Researcher: The target is ubiquitin-related modifier 1 homolog from Cucujiformia: MKVNCEYGGGCDLLFGTKQETYELPSSSTAWTVGELLLWLAEKHLKTTQENFLQGDSVRPGILVMINEMDWELLDTTNYVLKENDTVIFFSTLHGG

The starting nanobody, numbered sequentially along its chain, is: QVQLQESGGGLVQAGGSLRLSCAASGGTSSIYGVGWFRQAPGKEREFVAASRWSGSTTYYADSVRGRFTISRDNAKNTVYLEMNSLKPEDTAVYYCAAAVRIGSPSYPRGLLLFWGQGTQVTVSS

This is the structural model for those sequences.
Amino acid sequence: MKVNCEYGGGCDLLFGTKQETYELPSSSTAWTVGELLLWLAEKHLKTTQENFLQGDSVRPGILVMINEMDWELLDTTNYVLKENDTVIFFSTLHGG
Amino acid sequence: QVQLQESGGGLVQAGGSLRLSCAASGGTSSIYGVGWFRQAPGKEREFVAASRWSGSTTYYADSVRGRFTISRDNAKNTVYLEMNSLKPEDTAVYYCAAAVRIGSPSYPRGLLLFWGQGTQVTVSS
Repeated sequence: MKVNCEYGGGCDLLFGTKQETYELPSSSTAWTVGELLLWLAEKHLKTTQENFLQGDSVRPGILVMINEMDWELLDTTNYVLKENDTVIFFSTLHGG
Repeated sequence: QVQLQESGGGLVQAGGSLRLSCAASGGTSSIYGVGWFRQAPGKEREFVAASRWSGSTTYYADSVRGRFTISRDNAKNTVYLEMNSLKPEDTAVYYCAAAVRIGSPSYPRGLLLFWGQGTQVTVSS
């Protein structure tokens, strides 16, 4: 399953890129955004996990948008990813 | 600030329909997106539906897809939720939410969420 991730506002420094298309590992169950967060932190994060995660969600100050909609208006970590979804991570600590 | 007022809730039999309305006032020109959430007693608030304020993109929870329709009337600053084929598990307080973007499209700085007071929907079997 392909997903597109974009990083800005300092998240690009955390991941070492402004954008990446990932092929998520095959699973018998659908991928949620919550599972994507954990996978990204384990496989692609260039710093400690505390710079990206807090608990089972993103660190405060990171905006998450799914297909141009803020995830807070969606199902947040429970959102079920679809083929070619775009997920944007933007840290407000570096923007401005 | 943006203020939201829901209406249209009530008691309806299973299989019935309701239309919820959410009137927005205040700084509504900055609204980026709108949505509906619901909370049943003893449960966490859950996502129902959302829409971009401009454009045509809509989002639905799987439990309501095909039964509920979100729409909006930007001239009246009003968001609607058309609920059809209602089931007892749809019983909840329904909340309208509006998202206002802080910053610019090139340099987003945050998102503020504004919530309504809620309207009760009760679906009897």

Modeller: All structures and outcomes here are computed predictions, not measurements, and real binding may differ.

Researcher: What happens with binder Gly33 to Trp in CDR1 and Arg52 to Tyr in CDR2?

Modeller: Predicted binding is weaker than for the parent, the best design so far. Gly33 grazes target Leu73, while Arg52 touches target Met69 and forms a salt bridge with Glu68. Tyrosine lacks that charge and tryptophan adds bulk, but the mutant's placement is too uncertain to say which matters.

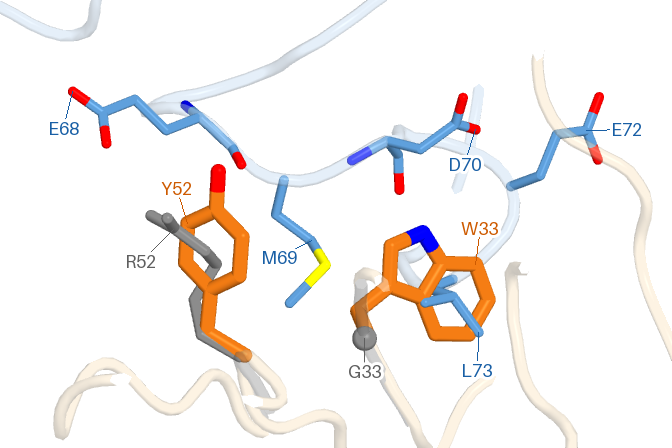
Arg52 to Tyr and Gly33 to Trp overlaid near target Glu68, Met69 and Leu73, with old side chains gray, new ones orange and target residues blue. Throughout, dashed lines are the polar contacts of just the one model drawn; the text counts only contacts that most of the models share.

Researcher: And Ala99 to Val, Arg101 to Asn and Leu113 to Ile, all in CDR3?

Modeller: Modelled binding weakens, with no reliable docking. In the parent, Ala99 and Leu113 rest against target Leu73, Leu113 also meets Glu72, and Arg101 has no stable partner. Branching near the backbone may fit poorly here.

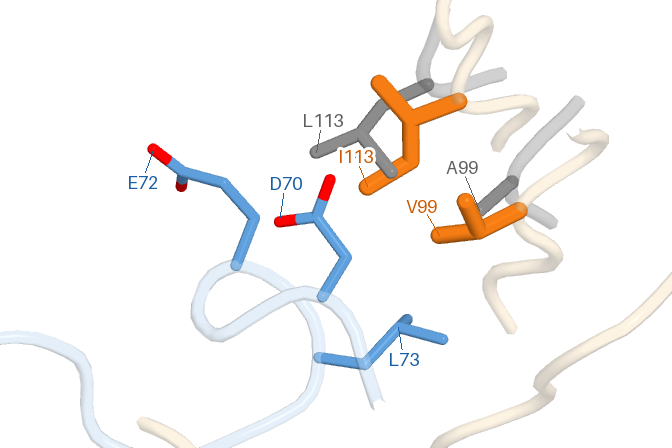
Ala99 to Val and Leu113 to Ile near target Glu72 and Leu73.

Researcher: What about Gly33 to Ala, Ser51 to Thr in CDR2 and Tyr107 to Phe in CDR3?

Modeller: These give weaker predicted binding and an uncertain complex. The original residues only brush target Leu73, Met69 and Phe90, respectively, which leaves the loss unexplained.

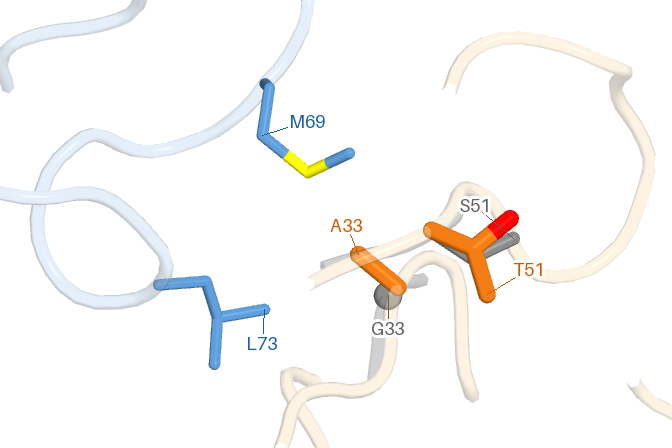
Gly33 to Ala and Ser51 to Thr near target Met69 and Leu73.

Researcher: Gly35 to Ile alone, in CDR1?

Modeller: Binding is predicted to be weaker, and the mutant finds no dependable position. Gly35 lies just within reach of target Leu73, so its lack of a side chain may leave that leucine room.

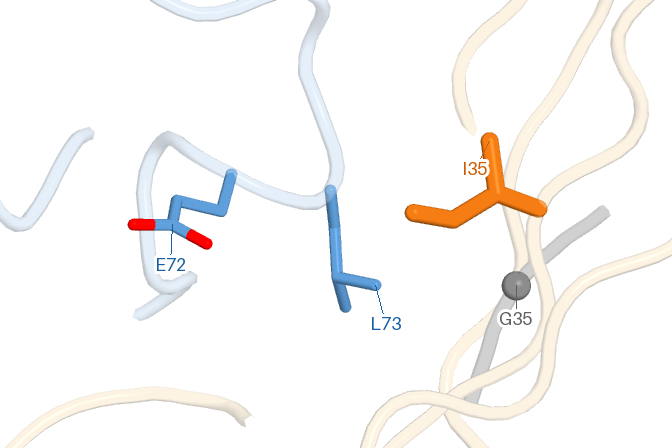
Gly35 to Ile near target Glu72 and Leu73.

Researcher: How about Ala50 to Tyr in CDR2, with Ala97 to Ile and Arg109 to His in CDR3?

Modeller: The prediction is weaker binding, without a trustworthy arrangement. Ala50 sits against target Leu73 and Ala97 skims it, while Arg109 skims target Leu63 and Thr92. Crowding around Leu73 is plausible, though no replacement is isolated.

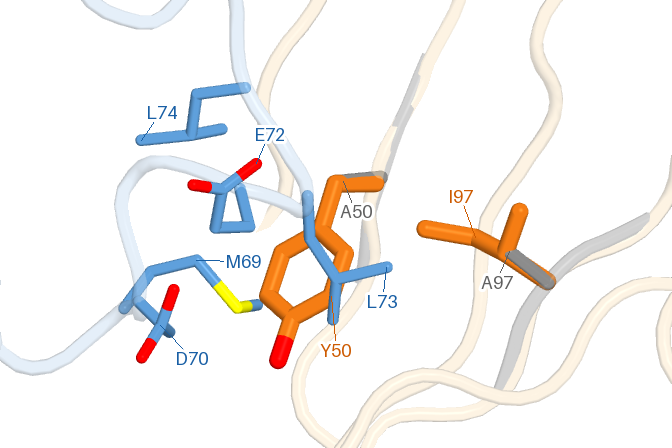
Ala50 to Tyr and Ala97 to Ile overlaid near target Leu73 and Leu74.

Researcher: Ser106 to Asp and Leu111 to Asp, in CDR3?

Modeller: Predicted binding is much stronger, and this becomes the parent. Position 106 has no lasting contact before or after. Asp111 lies against target Asp70 as leucine did, now bringing like charges together. Elsewhere, binder Tyr59 gains target Tyr79, Arg101 hydrogen-bonds to the backbone of target Glu68, and Ala99 eases off target Leu73. Those shifts may help, but the replacements' own contacts don't explain the gain.

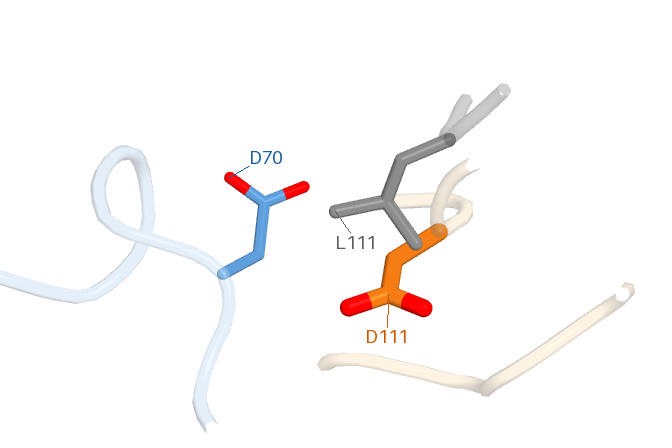
Leu111 to Asp beside target Asp70.

Researcher: What does Tyr32 to Arg do in CDR1?

Modeller: It weakens predicted binding. Tyr32 packs against target Met69 and hydrogen-bonds to the backbone of Asp70, whereas arginine only grazes Met69. Binder Ala99 and Leu113 gain contacts and Asp111 escapes the nearby like charge, but that apparently cannot make up for losing the tyrosine.

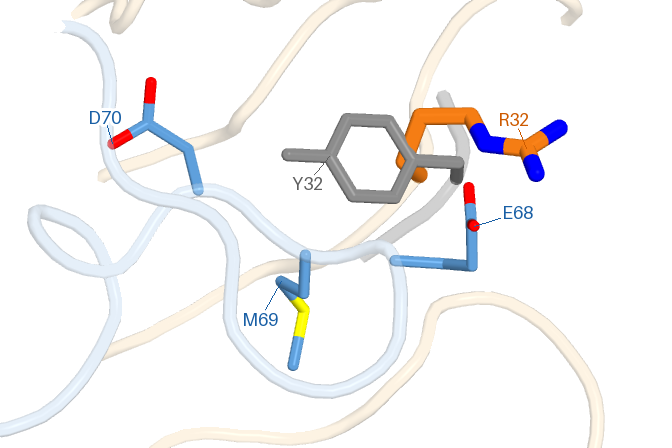
Tyr32 to Arg near target Glu68, Met69 and Asp70.

Researcher: Gly35 to Arg, Arg101 to Leu and Tyr107 to Lys?

Modeller: Modelled binding is far weaker, with no credible placement. Leucine cannot make Arg101's side-chain hydrogen bond to target Glu68, and Tyr107 had only brushed target His94. Arginine at 35 may crowd target Leu73, as suspected for isoleucine.

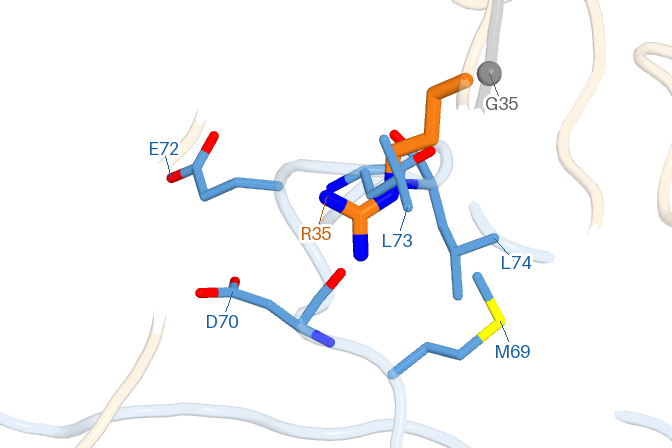
Gly35 to Arg overlaid near target Glu72, Leu73 and Leu74.

Researcher: And Ala50 to Pro?

Modeller: Much weaker binding is expected, and the docking is uncertain. Ala50 touches target Leu73 and Leu74 only lightly in this parent, so proline may act by distorting the binder strand beside them.

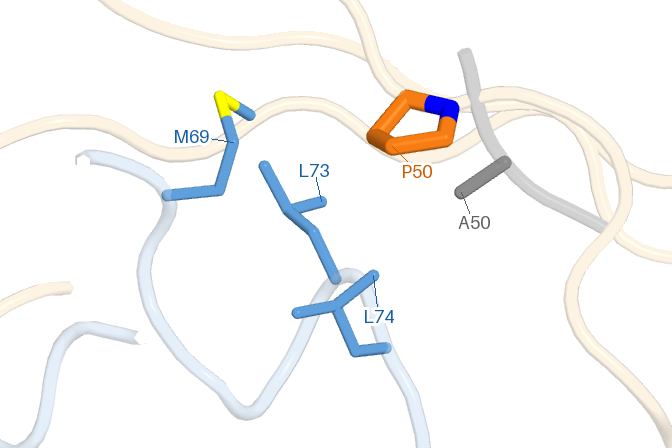
Ala50 to Pro near target Leu73 and Leu74.

Researcher: What about Tyr107 to Ser with Asp111 back to Leu?

Modeller: Predicted binding comes out far weaker, with no settled complex. Tyr107 makes only glancing contact with target His94, and leucine removes a like charge beside target Asp70, so the contacts don't account for this.

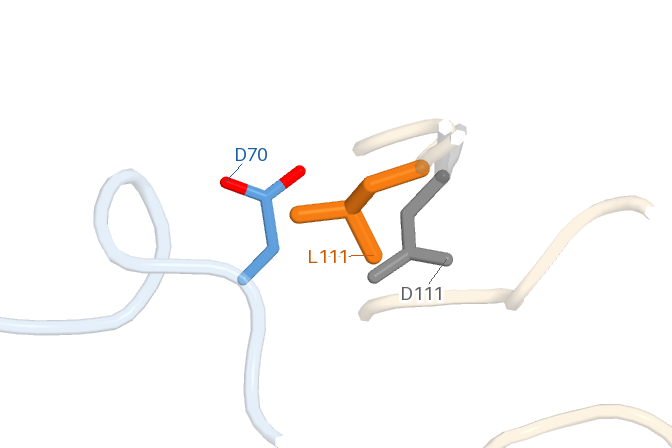
Asp111 to Leu overlaid beside target Asp70.

Researcher: Arg52 to Ser?

Modeller: That mutant has weaker predicted binding. In this parent, Arg52 hydrogen-bonds to the backbone of target Asn67 and lies along Met69. Serine hardly reaches Met69 and loses the bond, suggesting that a long donor side chain suits this spot.

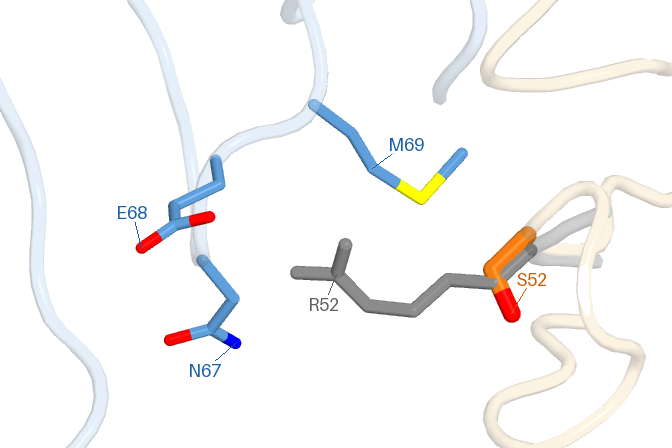
Arg52 to Ser near target Asn67, Glu68 and Met69.

Researcher: Tyr32 to Arg together with Pro108 to Leu in CDR3?

Modeller: Computed binding is weaker. Arg32 forms a salt bridge with target Glu68 but gives up tyrosine's contacts with Met69 and Asp70. Leu108 meets target Phe90, as proline does. Since Arg32 also fares worse alone, the leucine need not be responsible.

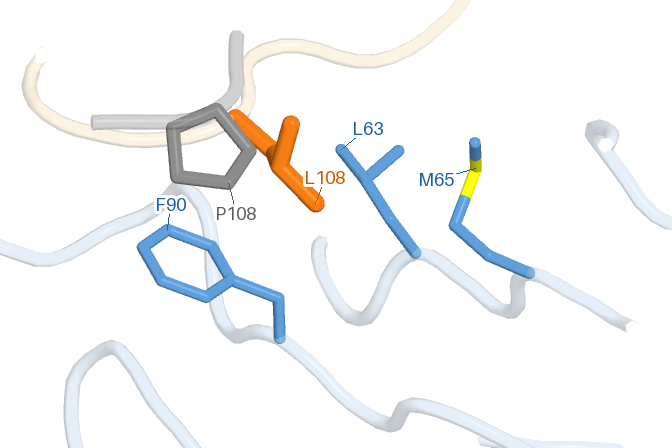
Pro108 to Leu near target Leu63, Met65 and Phe90.

Researcher: Ala99 to Gly, Tyr107 to Ser and Asp111 to Leu?

Modeller: Stronger binding is predicted, so all three carry forward. Gly99 skims target Leu73 like alanine, and Ser107 loses the light touch on target His94. Leu111 packs against target Met65 and Asp70 without charge repulsion. Binder Pro108 also gains Met65, while Arg52 loses target Met69.

The same mutant without Gly99 fared far worse, so glycine makes the difference in this combination, perhaps by letting CDR3 settle differently.

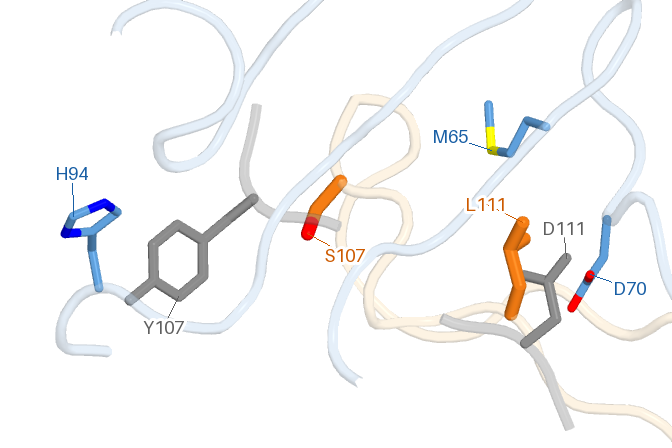
Asp111 to Leu and Tyr107 to Ser near target Met65, Asp70 and His94.

Researcher: Ala50 to Leu with Arg109 to Ser?

Modeller: Predicted binding is much weaker, and the binder's position is unresolved. Ala50 grazes target Leu73 and Leu74, and Arg109 grazes target Leu63, Phe90, Thr92 and His94. Either replacement could matter, though every mutant enlarging Ala50 has done worse.

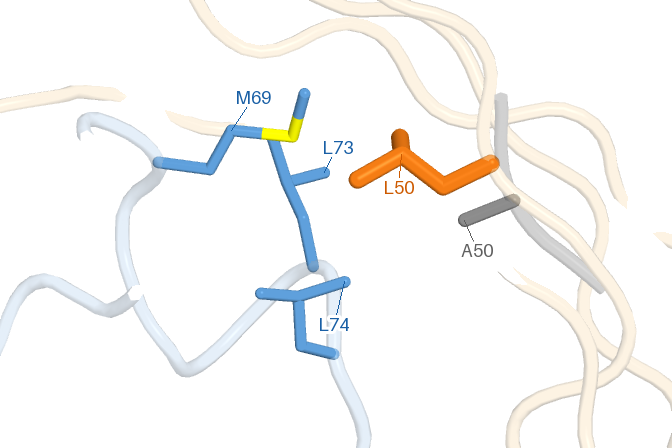
Ala50 to Leu near target Met69, Leu73 and Leu74.

Researcher: What comes of Pro105 to Asp in CDR3?

Modeller: Modelled binding is stronger, making this the parent. Neither residue holds a steady target contact. However, binder Arg52 regains target Met69, Ser107 gains target Phe90 and Pro108 gains target Ile88, while Arg101 loses its hydrogen bond. The effect looks indirect, possibly a change in loop shape.

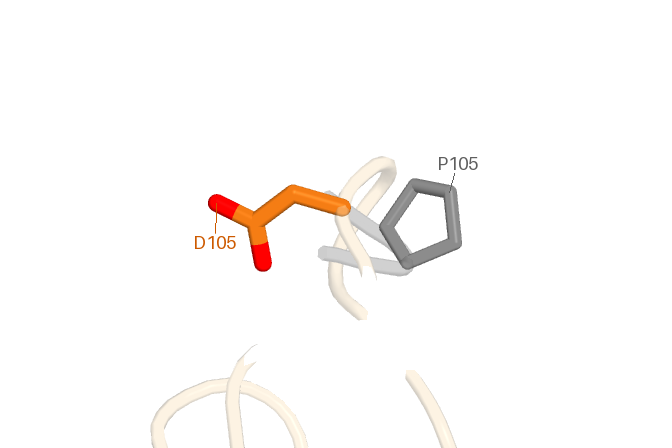
Pro105 to Asp, with no target residue close enough to draw.

Researcher: Tyr59 to Arg in CDR2?

Modeller: Binding is expected to be weaker. Tyr59 spans target Met69, Leu74 and Tyr79. Arginine stays against Tyr79 and hydrogen-bonds to it and to the backbone of target Val80, but leaves the other two and presses against the positive Lys82. Hydrophobic coverage seems worth more here than the added bonds.

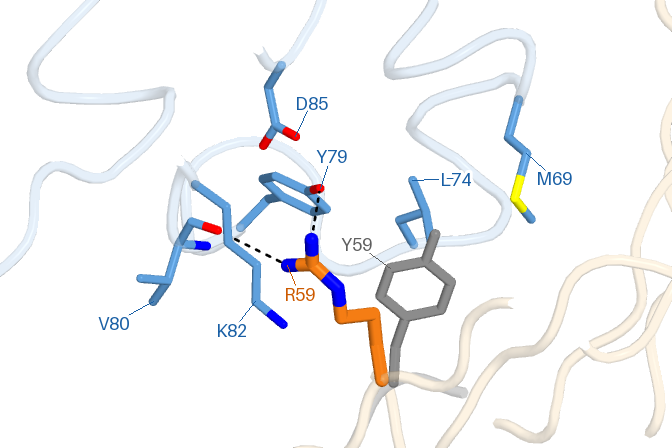
Tyr59 to Arg near target Met69, Leu74, Tyr79, Val80 and Lys82.

Researcher: Gly35 to Lys, Tyr59 to Asp and Pro108 to Leu?

Modeller: Far weaker binding is predicted, with no reliable fit. The mutant adds bulk beside target Leu73, removes Tyr59's ring from its hydrophobic patch, and replaces a proline nestled among target Leu63, Met65, Ile88 and Phe90. Any of these could contribute.

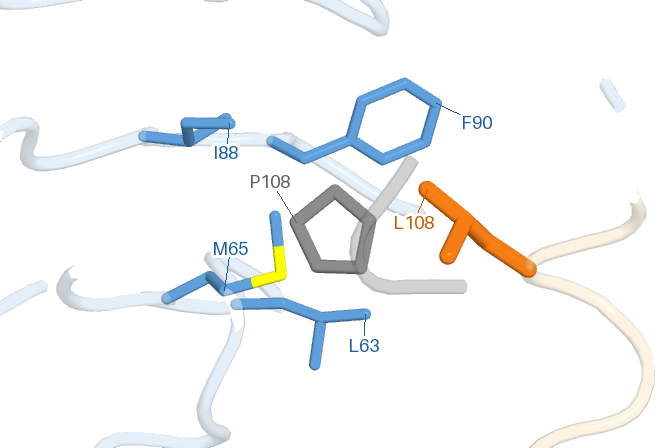
Pro108 to Leu overlaid near target Leu63, Met65, Ile88 and Phe90.

Researcher: Tyr59 to Ile, Pro108 to Phe and Leu111 to Pro?

Modeller: This also makes predicted binding much weaker. Of their predecessors' contacts, Ile59 keeps only target Tyr79, Phe108 only target Leu63, and Pro111 none. Binder Ser107 and Arg109 both leave target Phe90. Tyr32 gains packing on target Asp70 and Arg52 a salt bridge with target Glu68, apparently too little to offset the lost hydrophobic contact.

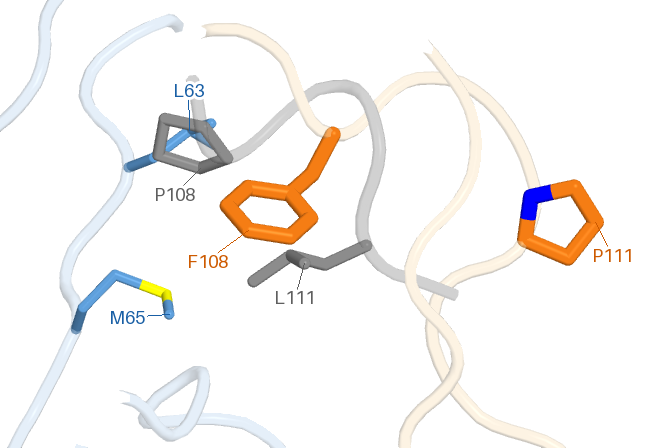
Pro108 to Phe and Leu111 to Pro near target Leu63 and Met65, with the parent overlaid on the new pose.

Researcher: Which design is best overall?

Modeller: The one carrying Ala99 to Gly, Pro105 to Asp, Ser106 to Asp and Tyr107 to Ser, with Leu111 restored. Its interface is confidently modelled, and its predicted binding is far stronger than the starting design's. Its sequence is: QVQLQESGGGLVQAGGSLRLSCAASGGTSSIYGVGWFRQAPGKEREFVAASRWSGSTTYYADSVRGRFTISRDNAKNTVYLEMNSLKPEDTAVYYCAAGVRIGSDDSPRGLLLFWGQGTQVTVSS

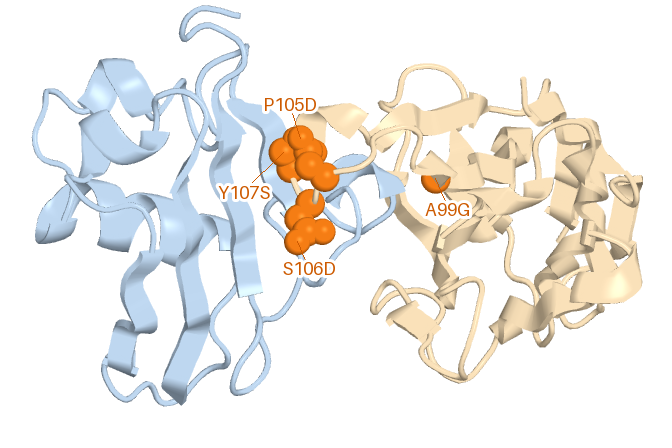
The final complex, with the target pale blue, the binder pale orange and side chains differing from the start as orange spheres.

Researcher: What does this target want from a binder?

Modeller: The predictions favor covering two largely hydrophobic areas. On the first, binder Tyr32, Phe37 and Leu113 surround target Leu73, Phe47 meets target Leu74 and Asp75, and Tyr59 spans target Met69, Leu74 and Tyr79. Tyr32 and the long Arg52 both lie against Met69 and add hydrogen bonds to the target backbone.

On the second, the compact Pro108 fits among target Leu63, Met65, Ile88 and Phe90, supported by binder Ser107, Arg109 and the nonpolar Leu111. Glycine at 99 and aspartate at 105 seem to help by shaping CDR3, while Asp106 is never tested alone.

The predictions argue against enlarging Gly35 or Ala50, shortening Arg52, or trading the tyrosines at 32 and 59 for arginine. Larger residues at 108 also fare poorly, though only tried in combination. In these mutants, a new salt bridge or hydrogen bond does not make up for lost hydrophobic packing.